# Shaping a nanobody against plastocyanin

The nanobody covered a patch of plastocyanin where β-strands meet neighbouring loops. This surface offered a cluster of hydrophobic side chains, backbone groups available for hydrogen bonding, and charged residues on the loops.

Target sequence: MTLLTRRATLRLAATSFALPLAAAMARADGHATNHTVVIKDFAFTPANLQIKAGDTVTWVNQDSAQHSAWESTNNAFDIGLLSTGQSASLTFARAGAFNYRCRPHGNMRGSITIS

Starting nanobody: QVQLVESGGGLVQAGGSLRLSCAASGRTSSINFMGWYRQAPGKQRELVAAINRNDVTSYGDFVKGRFTISRGNAKNTVYLQMNSLSVEDTAVYYCAAGDKRGPYYSMPDEESYDYWGQGTQVTVSS

Predicted starting complex, target first:
Amino acid sequence: MTLLTRRATLRLAATSFALPLAAAMARADGHATNHTVVIKDFAFTPANLQIKAGDTVTWVNQDSAQHSAWESTNNAFDIGLLSTGQSASLTFARAGAFNYRCRPHGNMRGSITIS
Amino acid sequence: QVQLVESGGGLVQAGGSLRLSCAASGRTSSINFMGWYRQAPGKQRELVAAINRNDVTSYGDFVKGRFTISRGNAKNTVYLQMNSLSVEDTAVYYCAAGDKRGPYYSMPDEESYDYWGQGTQVTVSS
Repeated sequence: MTLLTRRATLRLAATSFALPLAAAMARADGHATNHTVVIKDFAFTPANLQIKAGDTVTWVNQDSAQHSAWESTNNAFDIGLLSTGQSASLTFARAGAFNYRCRPHGNMRGSITIS
Repeated sequence: QVQLVESGGGLVQAGGSLRLSCAASGRTSSINFMGWYRQAPGKQRELVAAINRNDVTSYGDFVKGRFTISRGNAKNTVYLQMNSLSVEDTAVYYCAAGDKRGPYYSMPDEESYDYWGQGTQVTVSS
């Protein structure tokens, strides 16, 4: 099983902006929210996550079993298998929605809606 | 076969910004992911940012929110907006792309990239 990097870059929310029309270029320097999904008892918590475009999601495995988060319909992402205590992060740049599951445990399901 | 051409590099003062562009040509409909790598003198090449066809992205740890990868309307162009630049960001920046599919290539490792540009120099002066 190929592992994705366990550590991903978090975008730090740090700077307030008074935004005139040209502020789109400052967004690379702006803020993003990190959302944590805890994997425990063969479940994603929260199971249905709503975020904004540019936000980061970090999965943290608290089970002894290995778990992943895999968008299997389109293979849009797979964070790889996480062992106990490991985490992985992805940033979702565009509005949309994904339904995902754990790769070895198909009844473990979650969703991410990006606005 | 895919050809990648980077542009937008140059000399910038510390604290400044640059926007890199990468245009892909050739068999571009097969491209599944694109990314930016950089190599400073005496260092190993390292991931800066990656984006797949679903606009899922990842960044190297050193980016710390300063850079943003995005896709142009033409889908075969990616951008790297680089803000708050420091001297440590001085490097040759390479665009890379891959056409591999499957669950392990949604966020691929460096060795999964099949196509590489010639690189564009970014120099940050203090």

All structures and binding outcomes here were computed predictions, not measurements. Residues are numbered sequentially along each chain, not by an antibody scheme. Each design was made from the best one so far, called the parent.

## 1. F33Y+D55G

Binder F33, in CDR1, had no stable contact, while D55, in CDR2, formed a backbone hydrogen bond with target A93 and a salt bridge with target R94. With F33Y+D55G in place, the binder was predicted to fall far short of the parent. It could not be placed reliably on the target. Removing the salt bridge was a plausible cause, although F33Y may have contributed.

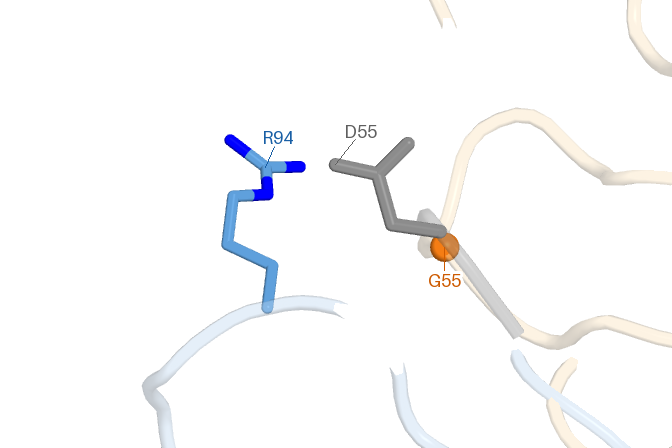
D55G overlaid on the parent's pose near target R94, with the old side chain gray, the new one orange and the target blue. These views use one predicted model apiece and draw its polar contacts as dashes; the description keeps to bonds found in a majority of the models.

## 2. P108N

Binder P108, in CDR3, made no lasting contact with the target. Predicted binding after P108N deteriorated sharply, and no dependable pose emerged. The contacts did not explain this, but proline restricts the backbone and may have supported the loop's shape.

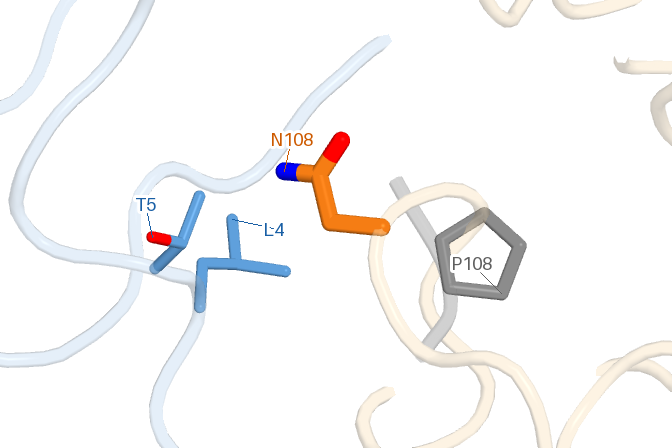
P108N overlaid on the parent's pose, with target L4 and T5.

## 3. V56I+T57S

In CDR2, binder V56 rested against target F77, L90, F92 and F98, while binder T57 hydrogen-bonded to the backbone of target T91. V56I+T57S made the nanobody bind far better in the prediction, and this design became the parent.

I56 kept valine's partners and also reached target A76, suggesting that its extra carbon filled the hydrophobic cluster more fully. S57 retained the backbone-to-backbone bond. Elsewhere, binder R53 gained a hydrogen bond to target R94, and binder N54 lost contact with target F98. This design alone could not apportion the credit.

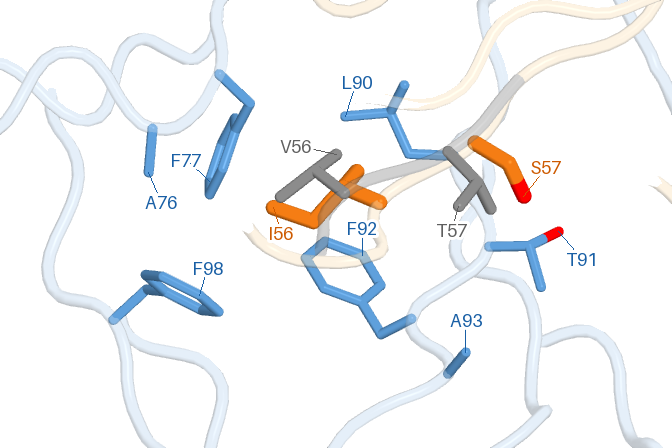
V56I+T57S with target A76, F77, L90, T91, F92, A93 and F98.

## 4. I56T+P103E

Binder I56 occupied the hydrophobic cluster, and P103, in CDR3, grazed target N75 and R103. With I56T+P103E in place, the binder was predicted to underperform the parent by a wide margin. Its position became uncertain. Burying threonine's hydroxyl among nonpolar side chains was a likely penalty, though it was not tested alone.

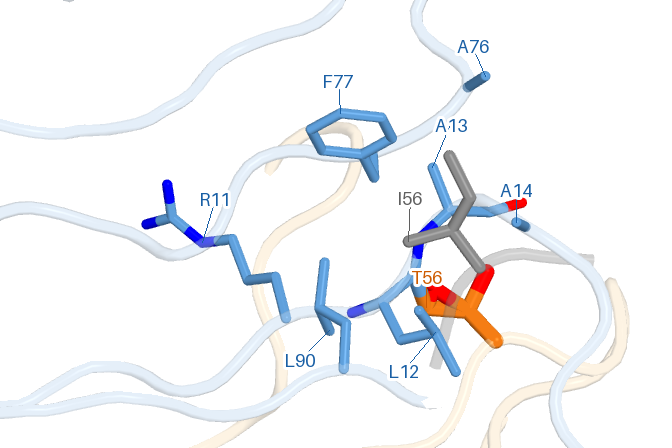
I56T with target residues including A76, F77 and L90.

## 5. R101F+Y104G

In CDR3, binder R101 had no persistent partner, and Y104 only brushed target D78. Computed binding after R101F+Y104G remained comparable, so the parent was kept. In a shifted pose, F101 lightly touched target N75 and G104 skimmed target D78. Neither original side chain appeared essential.

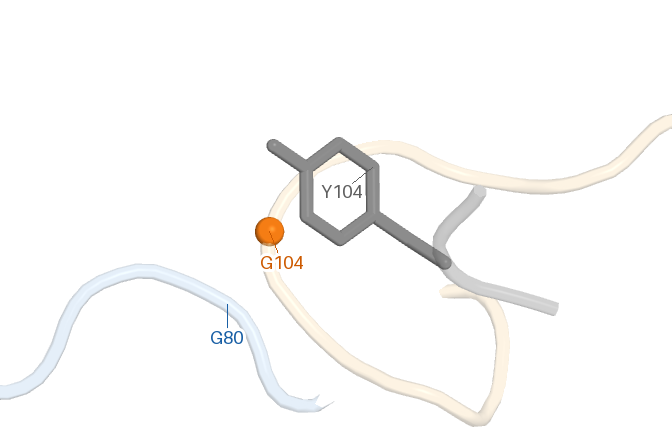
Y104G near target G80, with the parent overlaid on the new pose.

## 6. S106G

Binder S106, in CDR3, lay against target L90. S106G made no appreciable difference to predicted binding and was not retained. The pose moved, and G106 formed a backbone hydrogen bond with target D78, perhaps offsetting the lost packing.

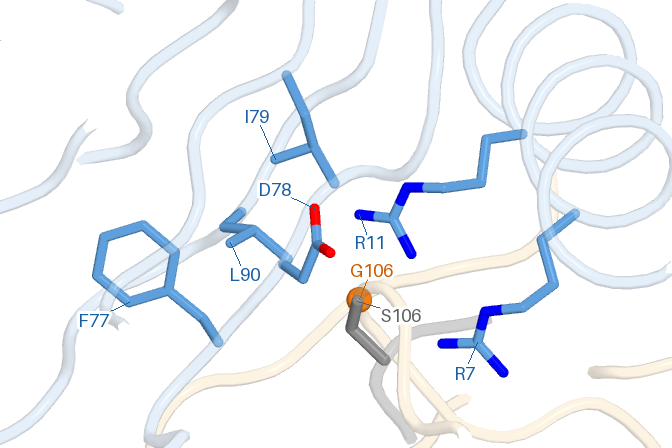
S106G with target residues including F77, D78, I79 and L90.

## 7. P103E+Y104K

Binder P103 had only glancing contact with target N75 and R103, as did binder Y104 with target D78. With P103E+Y104K in place, the binder roughly matched the parent in the prediction, and the parent stayed. The pose shifted, but both new residues met the target's loop only lightly. Neither charge found a salt bridge, which may explain the lack of gain.

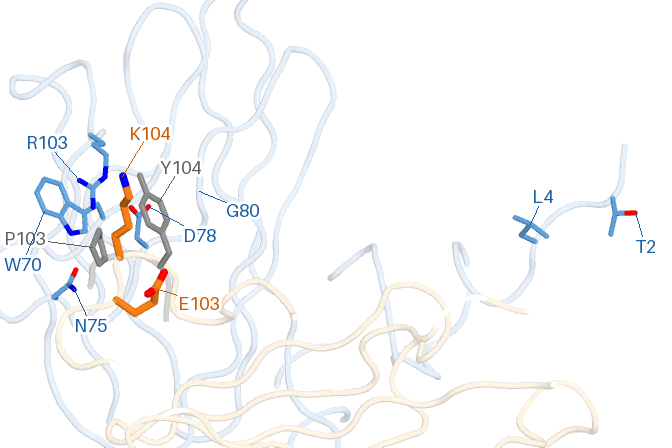
P103E+Y104K with target residues including N75, D78 and R103.

## 8. Y104M

Binder Y104 still sat at the fringe of target D78. Predicted binding after Y104M improved, and the substitution was carried forward. In the adjusted pose, M104 formed a backbone-to-backbone hydrogen bond with target D78, and binder P103 packed against target F77. Flexible yet hydrophobic, methionine may have let the loop settle closer than tyrosine did, while offering a nonpolar surface that glycine and lysine could not match.

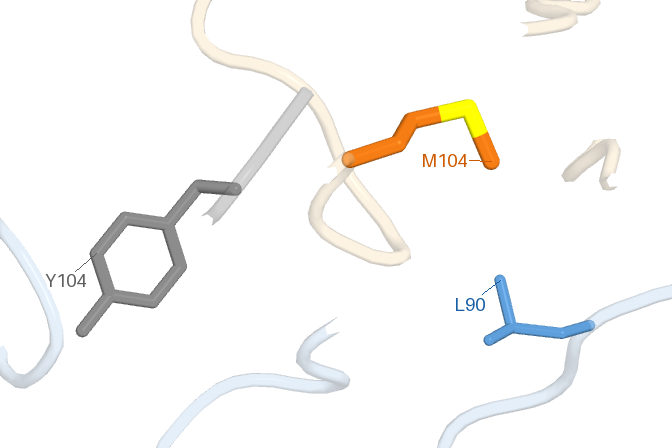
Y104M near target L90, with the parent overlaid on the new pose.

## 9. S57T

Binder S57 paired its backbone with that of target T91. Restoring threonine through S57T made the nanobody bind far worse in the prediction. The pose shifted, yet T57 added a hydrogen bond to target T91 and binder S106 gained one to target D78, so the contacts did not account for the loss. Serine mattered in this parent, possibly because a branched side chain disturbed the seating of CDR2.

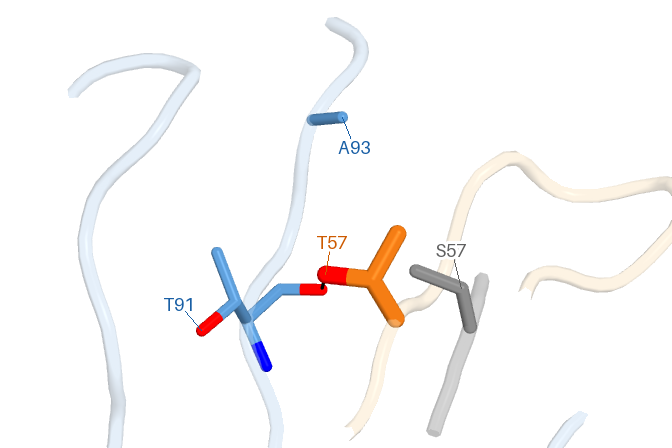
S57T with target T91 and A93.

## 10. Y105F

Binder Y105, in CDR3, leaned on target D78. With Y105F in place, the binder was predicted to be about level with the parent, which was retained. The pose moved, leaving F105 in faint contact with target D78 and L90. The tyrosine hydroxyl seemed dispensable.

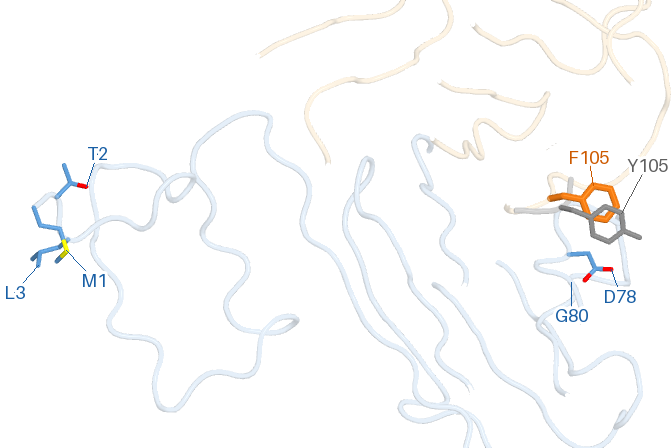
Y105F with target residues including D78 and G80.

## 11. F33V+D109S

Neither binder F33 in CDR1 nor D109 in CDR3 touched the target consistently. Modelled binding after F33V+D109S improved, making this design the parent. The new residues also lacked stable contacts, but the pose shifted and binder M104 gained packing against target F77. The benefit was probably indirect, through loop positioning, and could not be assigned to either substitution.

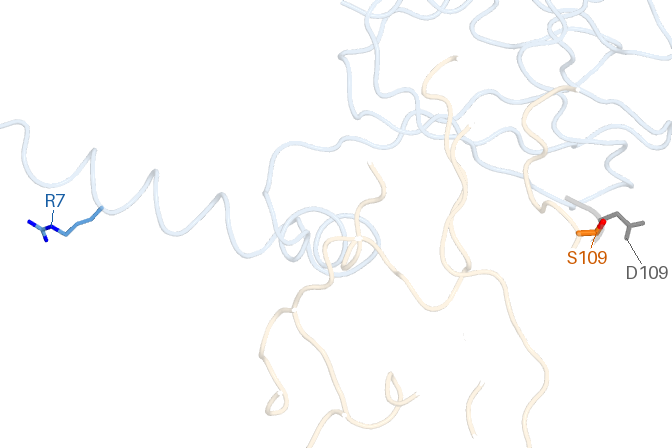
D109S with target R7.

## 12. D55G+M104G

Binder D55 held its salt bridge with target R94. Binder M104 now bonded to the backbones of target A76 and D78 and lay against F77. D55G+M104G made predicted binding far worse.

G55 kept the backbone bond to target A93 but lost its hold on R94. In the shifted pose, G104 merely grazed target R103, and binder P103 lost its packing on target N75, F77 and D78. Both binder loops gave up contacts, so either substitution could have been responsible.

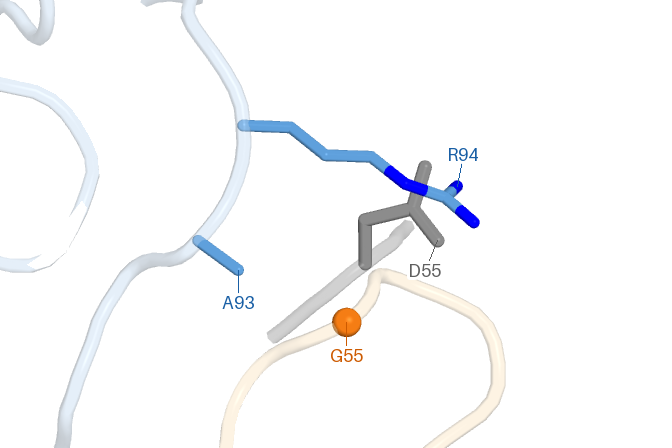
D55G with target A93 and R94.

## 13. S58D+Y105W

Binder S58, in CDR2, skimmed target S89 and L90, while binder Y105 rested on target D78. With S58D+Y105W in place, the binder was predicted to underperform the parent badly. D58 pressed against target L90, W105 scarcely reached target D78, and binder P103 and M104 lost some contacts as the pose moved. A charge beside leucine, a bulkier ring in CDR3, or both may have unseated the binder.

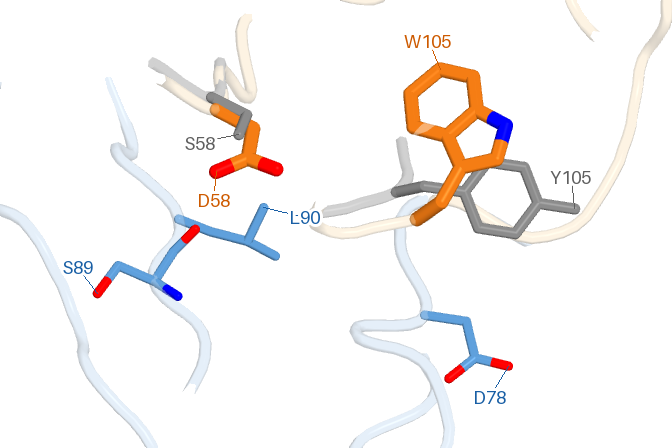
S58D+Y105W with target D78, S89 and L90.

## 14. I56T+M104K

Binder I56 and M104 both contacted target F77, in the hydrophobic cluster. Predicted binding after I56T+M104K deteriorated greatly. The nanobody adopted a different pose, in which T56 reached only target L90 and F92, and K104 had no stable partner. Polar replacements probably suited this nonpolar patch poorly, although their effects were not separated.

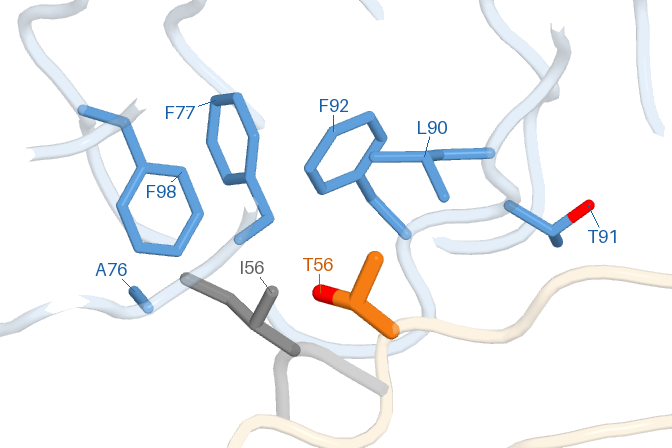
I56T with target A76, F77, L90, T91, F92 and F98.

## 15. S57M+S106V

Binder S57 paired with target T91, and binder S106 now packed against target I79 and hydrogen-bonded to its backbone. S57M+S106V made the nanobody bind worse in the prediction. M57 kept the backbone bond and added packing on target T91, whereas V106 left target I79 for A88. The pose shifted, and binder P103 and M104 again lost contacts. Extra bulk at either position may have displaced CDR3.

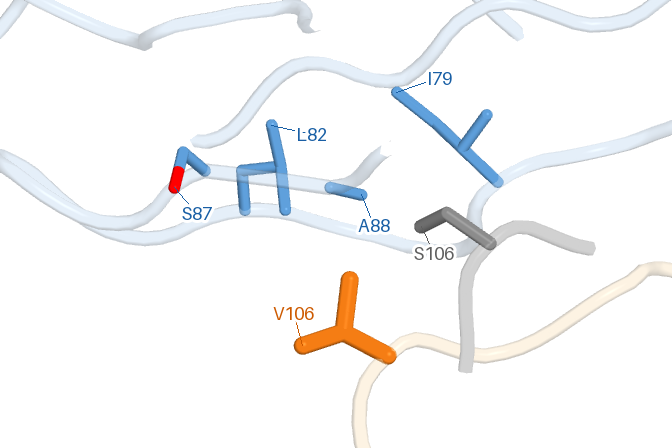
S106V with target I79, L82, S87 and A88, with the parent overlaid on the new pose.

## 16. S106Y

Binder S106, bonded to target I79, was next replaced alone. With S106Y in place, the binder was predicted to underperform the parent. Y106 packed against target D78 and I79 but lacked the hydrogen bond. Since glycine had been tolerated in an earlier parent, this position seemed to favor a small residue able to bond to the target's backbone.

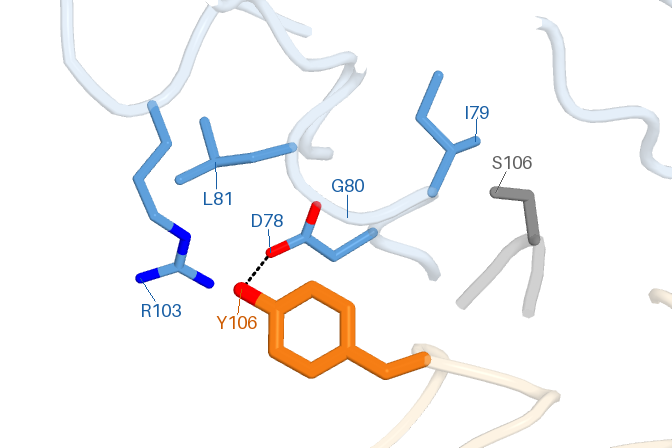
S106Y with target D78, I79, G80, L81 and R103, with the parent overlaid on the new pose.

## The final design

The best design overall was design 11, which carried F33V+V56I+T57S+Y104M+D109S and was predicted to bind far better than the starting nanobody.

Final sequence: QVQLVESGGGLVQAGGSLRLSCAASGRTSSINVMGWYRQAPGKQRELVAAINRNDISSYGDFVKGRFTISRGNAKNTVYLQMNSLSVEDTAVYYCAAGDKRGPMYSMPSEESYDYWGQGTQVTVSS

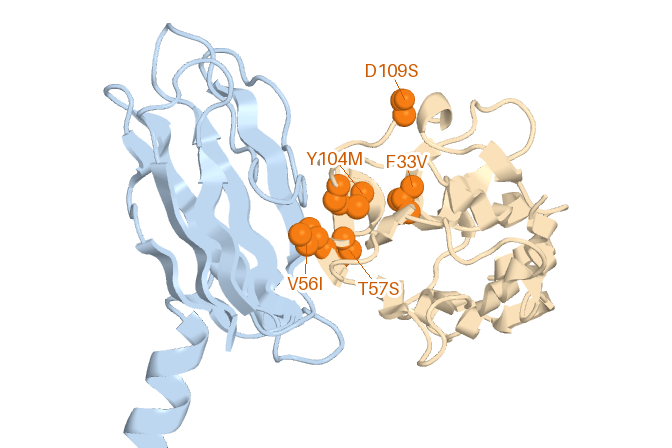
The final complex, with the target pale blue, the binder pale orange and the side chains that differ from the start as orange spheres.

## What this target wants from a binder

The predictions favored an interface carried by CDR2 and CDR3. In CDR2, hydrophobic I56 filled the cluster of target A76, F77, L90, F92 and F98. On either side of it, acidic D55 paired with target R94 and small S57 bonded to the backbone of target T91.

In CDR3, they favored flexible, nonpolar M104, which joined binder P103 against target F77 and bonded to the backbones of target A76 and D78. Binder position 105 accepted tyrosine or phenylalanine, and position 106 did best when small. Away from the contacts, the predictions supported keeping binder P108 and adopting F33V+D109S as a pair.

The clearest changes to avoid in the binder were S57T, S106Y and P108N, each unfavorable alone. Glycine at 55, threonine at 56 and the pair S58D+Y105W were also suspect, though seen only in combined substitutions. An added hydrogen bond or packing contact did not by itself ensure better predicted binding.